Engineer: The target is the ubiquitin-like domain of the Caenorhabditis elegans ubiquitin-like protein 1-ribosomal protein eS31 fusion protein. Its site spans several strands and neighbouring loops, and the binder is an antibody Fv, numbered sequentially along each chain.

Target sequence: MVFVKTLHRTLFLEVAANEDVLSIKQKIEAAEGIPAEEQRLCYAGRQLEDSDCGIDSEATIYVNLELLGG

Starting design: VH: QVQLVQSGAEVKKPGASVKVSCKGSGYTFTNHDIHWVRQAPGQRLEWIGEIIPFYRAARYNQKFKGRVTLTVDISASTAYMELSSLRSEDTAVYYCARDGDKGGGPFIWGQGTLVTVSS VL: DVVMTQSPLSLPVTPGEPASISCRSSQSLKASKDFNALNWYLQKPGQSPQLLIYGGSKRYSGVPDRFSGSGSGTDFTLKISRVEAEDVGVYYCMQILQAPFTFGQGTKVEIK

How do they meet?

Analyst: All structures and binding effects here are computed, not measured. Heavy-chain Asp33 and Glu50 form salt bridges with target Lys5, while heavy-chain Phe54 and Tyr55 lie around target Tyr62. The light chain covers target Met1, Phe3, Phe12 and Glu58. Each variant is compared with the parent, the best design so far.

Engineer: What happens with heavy-chain Asp33→Asn and Ala57→Leu plus light-chain Asp34→Gly?

Analyst: A large predicted loss. The variant cannot be placed reliably, so its contacts are unknown. Heavy-chain Asn33 lacks the charge that pairs with target Lys5, a plausible cause, but the substitutions are not separated.

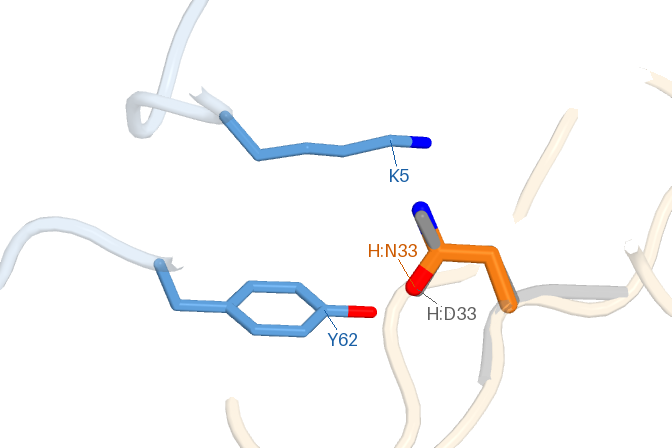
Heavy-chain Asp33→Asn overlaid on the parent's pose near target Lys5 and Tyr62, with the old side chain gray, the new orange and target residues blue. The close-ups each come from a single predicted structure, whose polar contacts are dashed; only those that persist from model to model count as bonds in the text.

Engineer: And heavy-chain Asn31→Ile?

Analyst: It scores about level with the parent, which stays. Isoleucine still rests against target Ala44 but loses the hydrogen bond to the target Gly45 backbone, suggesting that bond is dispensable.

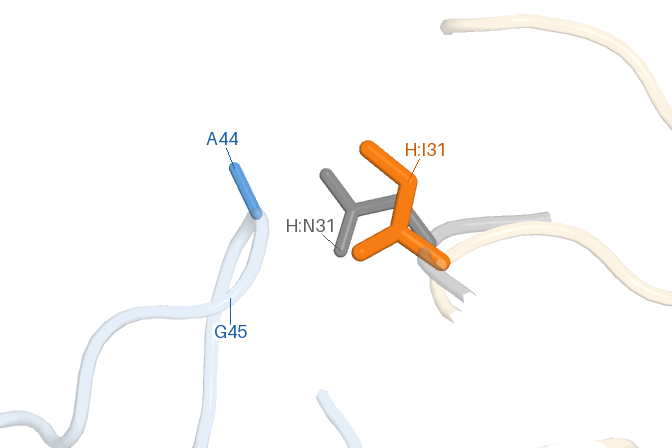
Heavy-chain Asn31→Ile beside target Ala44 and Gly45.

Engineer: What about heavy-chain Phe54→Asp?

Analyst: The modelled interface deteriorates. Phenylalanine lies against target Cys42, Tyr62 and Asn64, whereas aspartate pairs with target Arg9 in a different binding arrangement. That salt bridge apparently cannot replace the ring's packing.

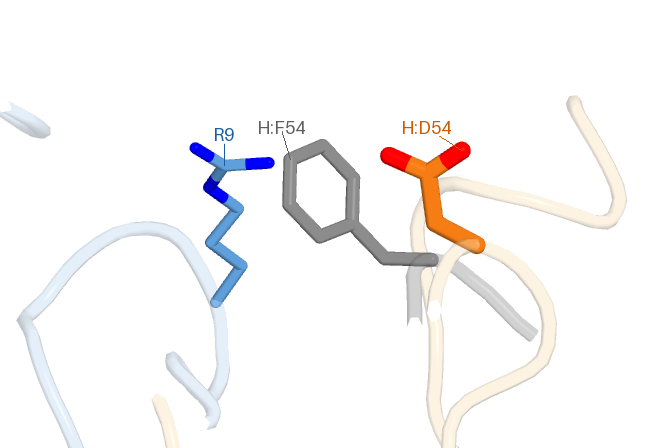
Heavy-chain Phe54→Asp near target Arg9, with the parent overlaid on the variant's pose.

Engineer: How does heavy-chain Asp99→Glu fare?

Analyst: It brings a large predicted gain and becomes the parent. Aspartate has no stable target contact, but glutamate forms a salt bridge with target Lys5. Its extra methylene probably brings the charge within reach. Heavy-chain Tyr55 meanwhile stops packing against target Tyr62.

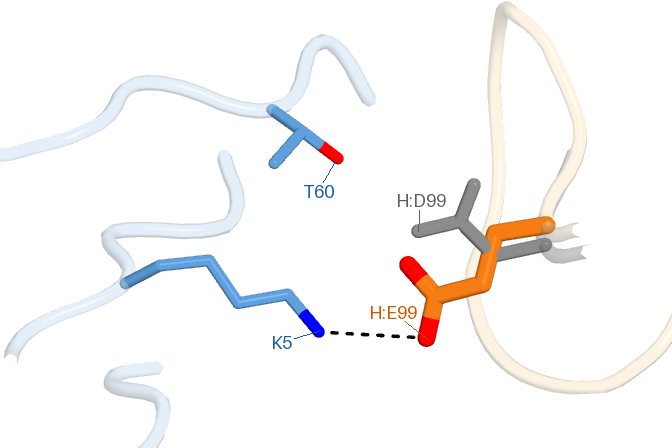
Heavy-chain Asp99→Glu with target Lys5 and Thr60.

Engineer: And heavy-chain His32→Tyr?

Analyst: That scores below the parent. Both rings only graze target Tyr62, so the contacts do not explain the loss.

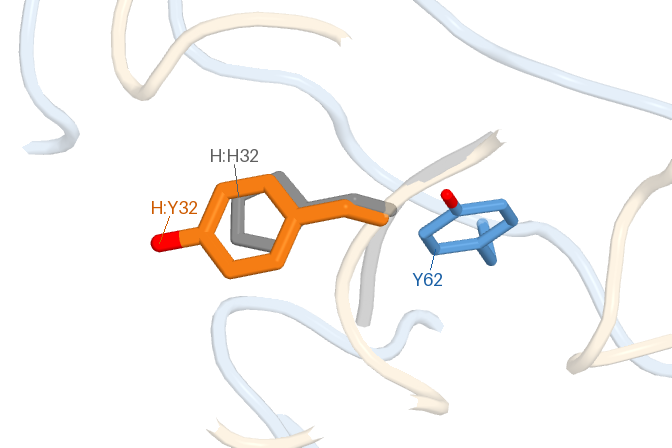
Heavy-chain His32→Tyr beside target Tyr62.

Engineer: What does heavy-chain Phe54→Val do?

Analyst: It is predicted to be very harmful. Valine keeps none of the ring's contacts, and neighbouring interactions go too, including the hydrogen bond from heavy-chain Tyr55 to the target Lys5 backbone. A short, branched hydrophobe seems unable to span this patch.

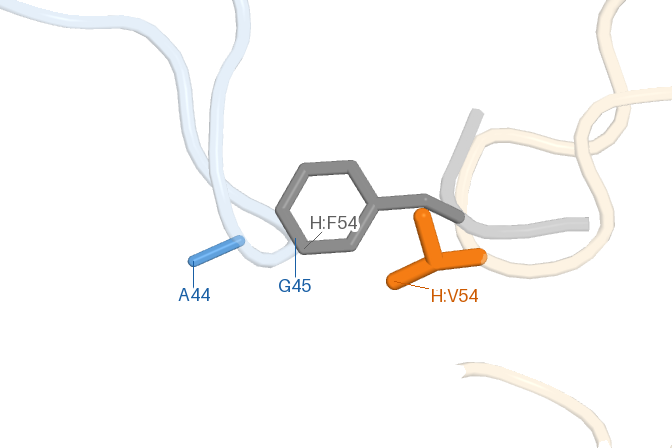
Heavy-chain Phe54→Val near target Ala44 and Gly45, with the parent overlaid on the variant's pose.

Engineer: How about heavy-chain Phe54→Ser with heavy-chain Gly104→Trp?

Analyst: A predicted loss. The antibody sits differently, with serine making no lasting contact. Where glycine only brushes target Phe3, tryptophan meets target Lys5, Tyr62, Leu65 and Leu68 and hydrogen-bonds to the Thr6 backbone. These additions may not offset the missing phenylalanine.

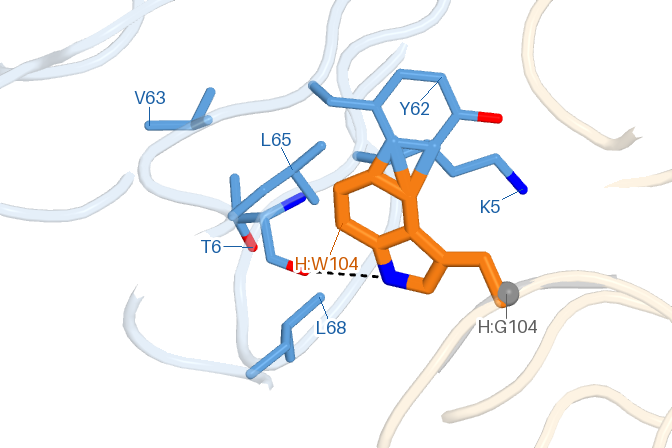
Heavy-chain Gly104→Trp near target Lys5, Thr6, Tyr62, Leu65 and Leu68, with the parent overlaid on the variant's pose.

Engineer: And light-chain Phe35→Tyr with light-chain Phe101→Leu?

Analyst: The modelled interface improves, and both carry forward. Tyrosine keeps the ring's contacts with target Met1, Phe3 and Glu58 and adds Phe12, a contact seen at the start but absent in the parent. Neither residue at light-chain position 101 steadily touches the target. Tyrosine therefore seems the likelier contributor, though no variant isolates it.

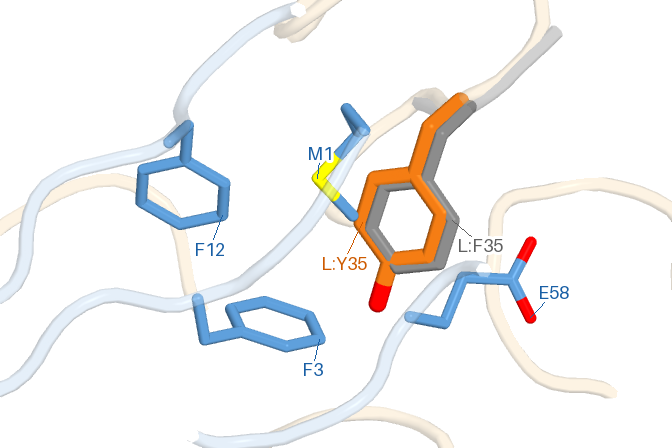
Light-chain Phe35→Tyr among target Met1, Phe3, Phe12 and Glu58.

Engineer: What of heavy-chain Phe54→Ile and Lys102→Ile with light-chain Tyr35→His?

Analyst: This scores far below the parent. The antibody shifts, leaving heavy-chain Ile54 just skimming target Asn64, while heavy-chain Ile102 keeps target Glu58 but loses Asp56. Light-chain His35 hydrogen-bonds to target Glu58 but gives up Phe3 and Phe12. Reduced aromatic packing on both chains may be responsible.

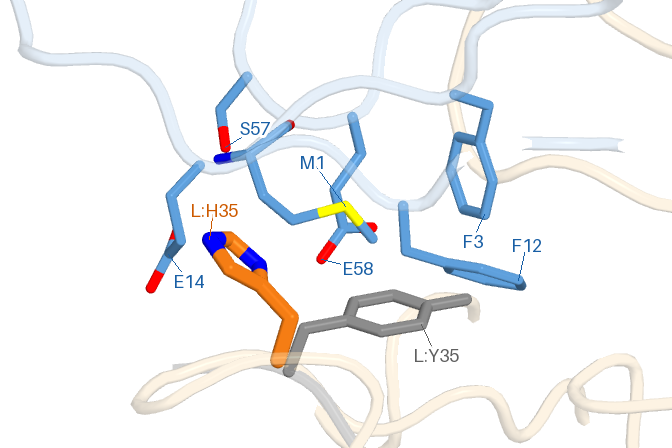
Light-chain Tyr35→His with target Met1, Phe3, Phe12 and Glu58.

Engineer: And heavy-chain Phe54→Gln and Lys102→Arg with light-chain Ala37→Val?

Analyst: The modelled interface deteriorates sharply. In a different orientation, glutamine only grazes target Arg9, arginine leaves target Asp56 and Glu58 for Leu7 and Asn64, and valine meets target Tyr62 instead of Phe12. Losing the ring could drive this, but the effects are entangled.

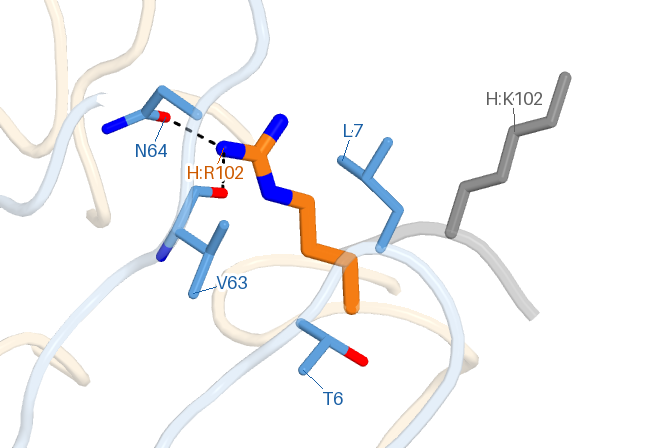
Heavy-chain Lys102→Arg near target Leu7 and Asn64, with the parent overlaid on the variant's pose.

Engineer: What follows from heavy-chain Arg59→Gln and light-chain Ala37→Ile?

Analyst: The pair is predicted to be harmful. Arginine's hydrogen bonds with target Thr6, Arg9 and Thr10 give way to glutamine's bond with the target His8 backbone. Isoleucine keeps target Phe12 and adds Phe3, but light-chain Tyr35 loses its contact with target Phe12, perhaps through crowding. Either substitution could be responsible.

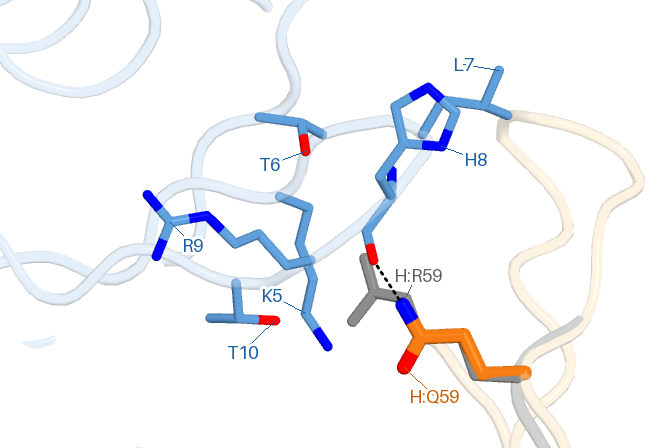
Heavy-chain Arg59→Gln beside target Lys5 through Thr10.

Engineer: How about heavy-chain Arg59→Leu and Lys102→Leu with light-chain Tyr54→Glu?

Analyst: A predicted gain, making this the parent. Heavy-chain Leu59 trades arginine's hydrogen bonds for packing against target His8 and removes a positive charge near target Lys5. Glutamine removes that charge too, so relieved repulsion may not be the whole explanation. Heavy-chain Leu102 keeps target Asp56 and Glu58 and adds Ala59. Light-chain Glu54, in the framework, replaces a glancing contact with target Glu58 with a nearby like charge, which looks unfavourable.

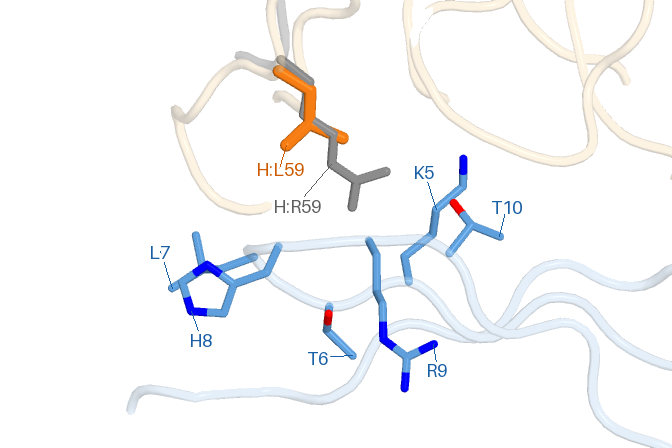
Heavy-chain Arg59→Leu beside target Lys5 through Thr10.

Engineer: And the reversal, heavy-chain Leu102→Lys?

Analyst: It is predicted to be harmless, with no clear gain, so leucine stays. Lysine loses target Ala59 but forms a salt bridge with target Asp56, apparently an even trade. The preceding gain therefore probably comes from one or both of the other substitutions.

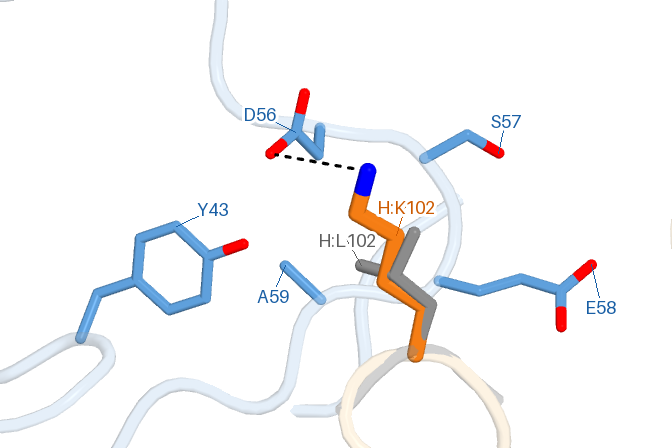
Heavy-chain Leu102→Lys near target Asp56, Glu58 and Ala59.

Engineer: What about light-chain Lys33→His?

Analyst: The prediction is essentially unchanged, and the parent stays. Both residues hydrogen-bond to target Glu14 through their own backbone, which probably makes the side chain unimportant to that contact.

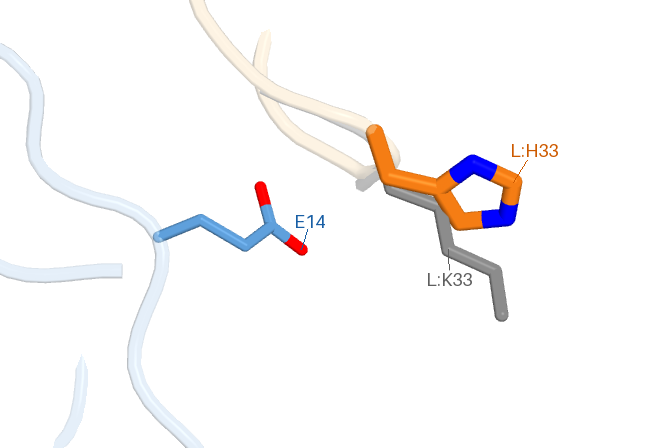
Light-chain Lys33→His beside target Glu14.

Engineer: And heavy-chain Phe54→Leu?

Analyst: A large predicted loss. Leucine retains target Tyr62 but loses Cys42 and Asn64, and a new contact between heavy-chain Ile52 and target Tyr62 does not compensate. The broad, flat ring seems to matter beyond hydrophobicity alone.

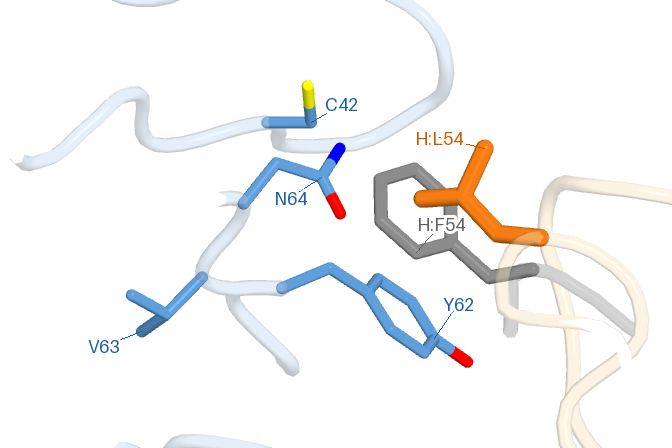
Heavy-chain Phe54→Leu with target Cys42, Tyr62, Val63 and Asn64.

Engineer: Which design is best overall?

Analyst: The one carrying heavy-chain Arg59→Leu, Asp99→Glu and Lys102→Leu with light-chain Phe35→Tyr, Tyr54→Glu and Phe101→Leu. It scores far above the start, and its interface is confidently predicted.

Final design: VH: QVQLVQSGAEVKKPGASVKVSCKGSGYTFTNHDIHWVRQAPGQRLEWIGEIIPFYRAALYNQKFKGRVTLTVDISASTAYMELSSLRSEDTAVYYCAREGDLGGGPFIWGQGTLVTVSS VL: DVVMTQSPLSLPVTPGEPASISCRSSQSLKASKDYNALNWYLQKPGQSPQLLIEGGSKRYSGVPDRFSGSGSGTDFTLKISRVEAEDVGVYYCMQILQAPLTFGQGTKVEIK

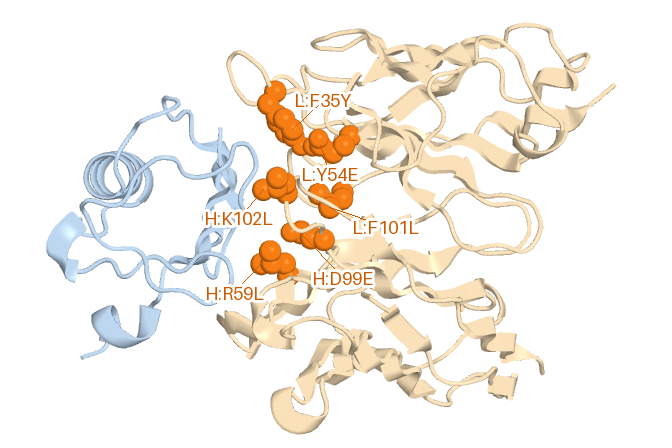
The final complex, with the target pale blue, the binder pale orange and side chains that differ from the start as orange spheres.

Engineer: What does this target want from a binder?

Analyst: The predictions favour acidic side chains around target Lys5: heavy-chain Asp33, Glu50 and Glu99, where the longer acid gives the clearest gain. They favour phenylalanine at heavy-chain position 54 across target Cys42, Tyr62 and Asn64, with heavy-chain Tyr55 bonding to the target backbone alongside.

On evidence from combined substitutions, they also favour light-chain Tyr35 over target Phe3 and Phe12, a small light-chain Ala37 beside it, and heavy-chain Leu59 against target His8. Heavy-chain position 102 accepts either leucine or lysine.

They argue against tyrosine at heavy-chain position 32, tentatively against neutralising heavy-chain Asp33, and most consistently against exchanging heavy-chain Phe54 for an aliphatic, polar or acidic residue.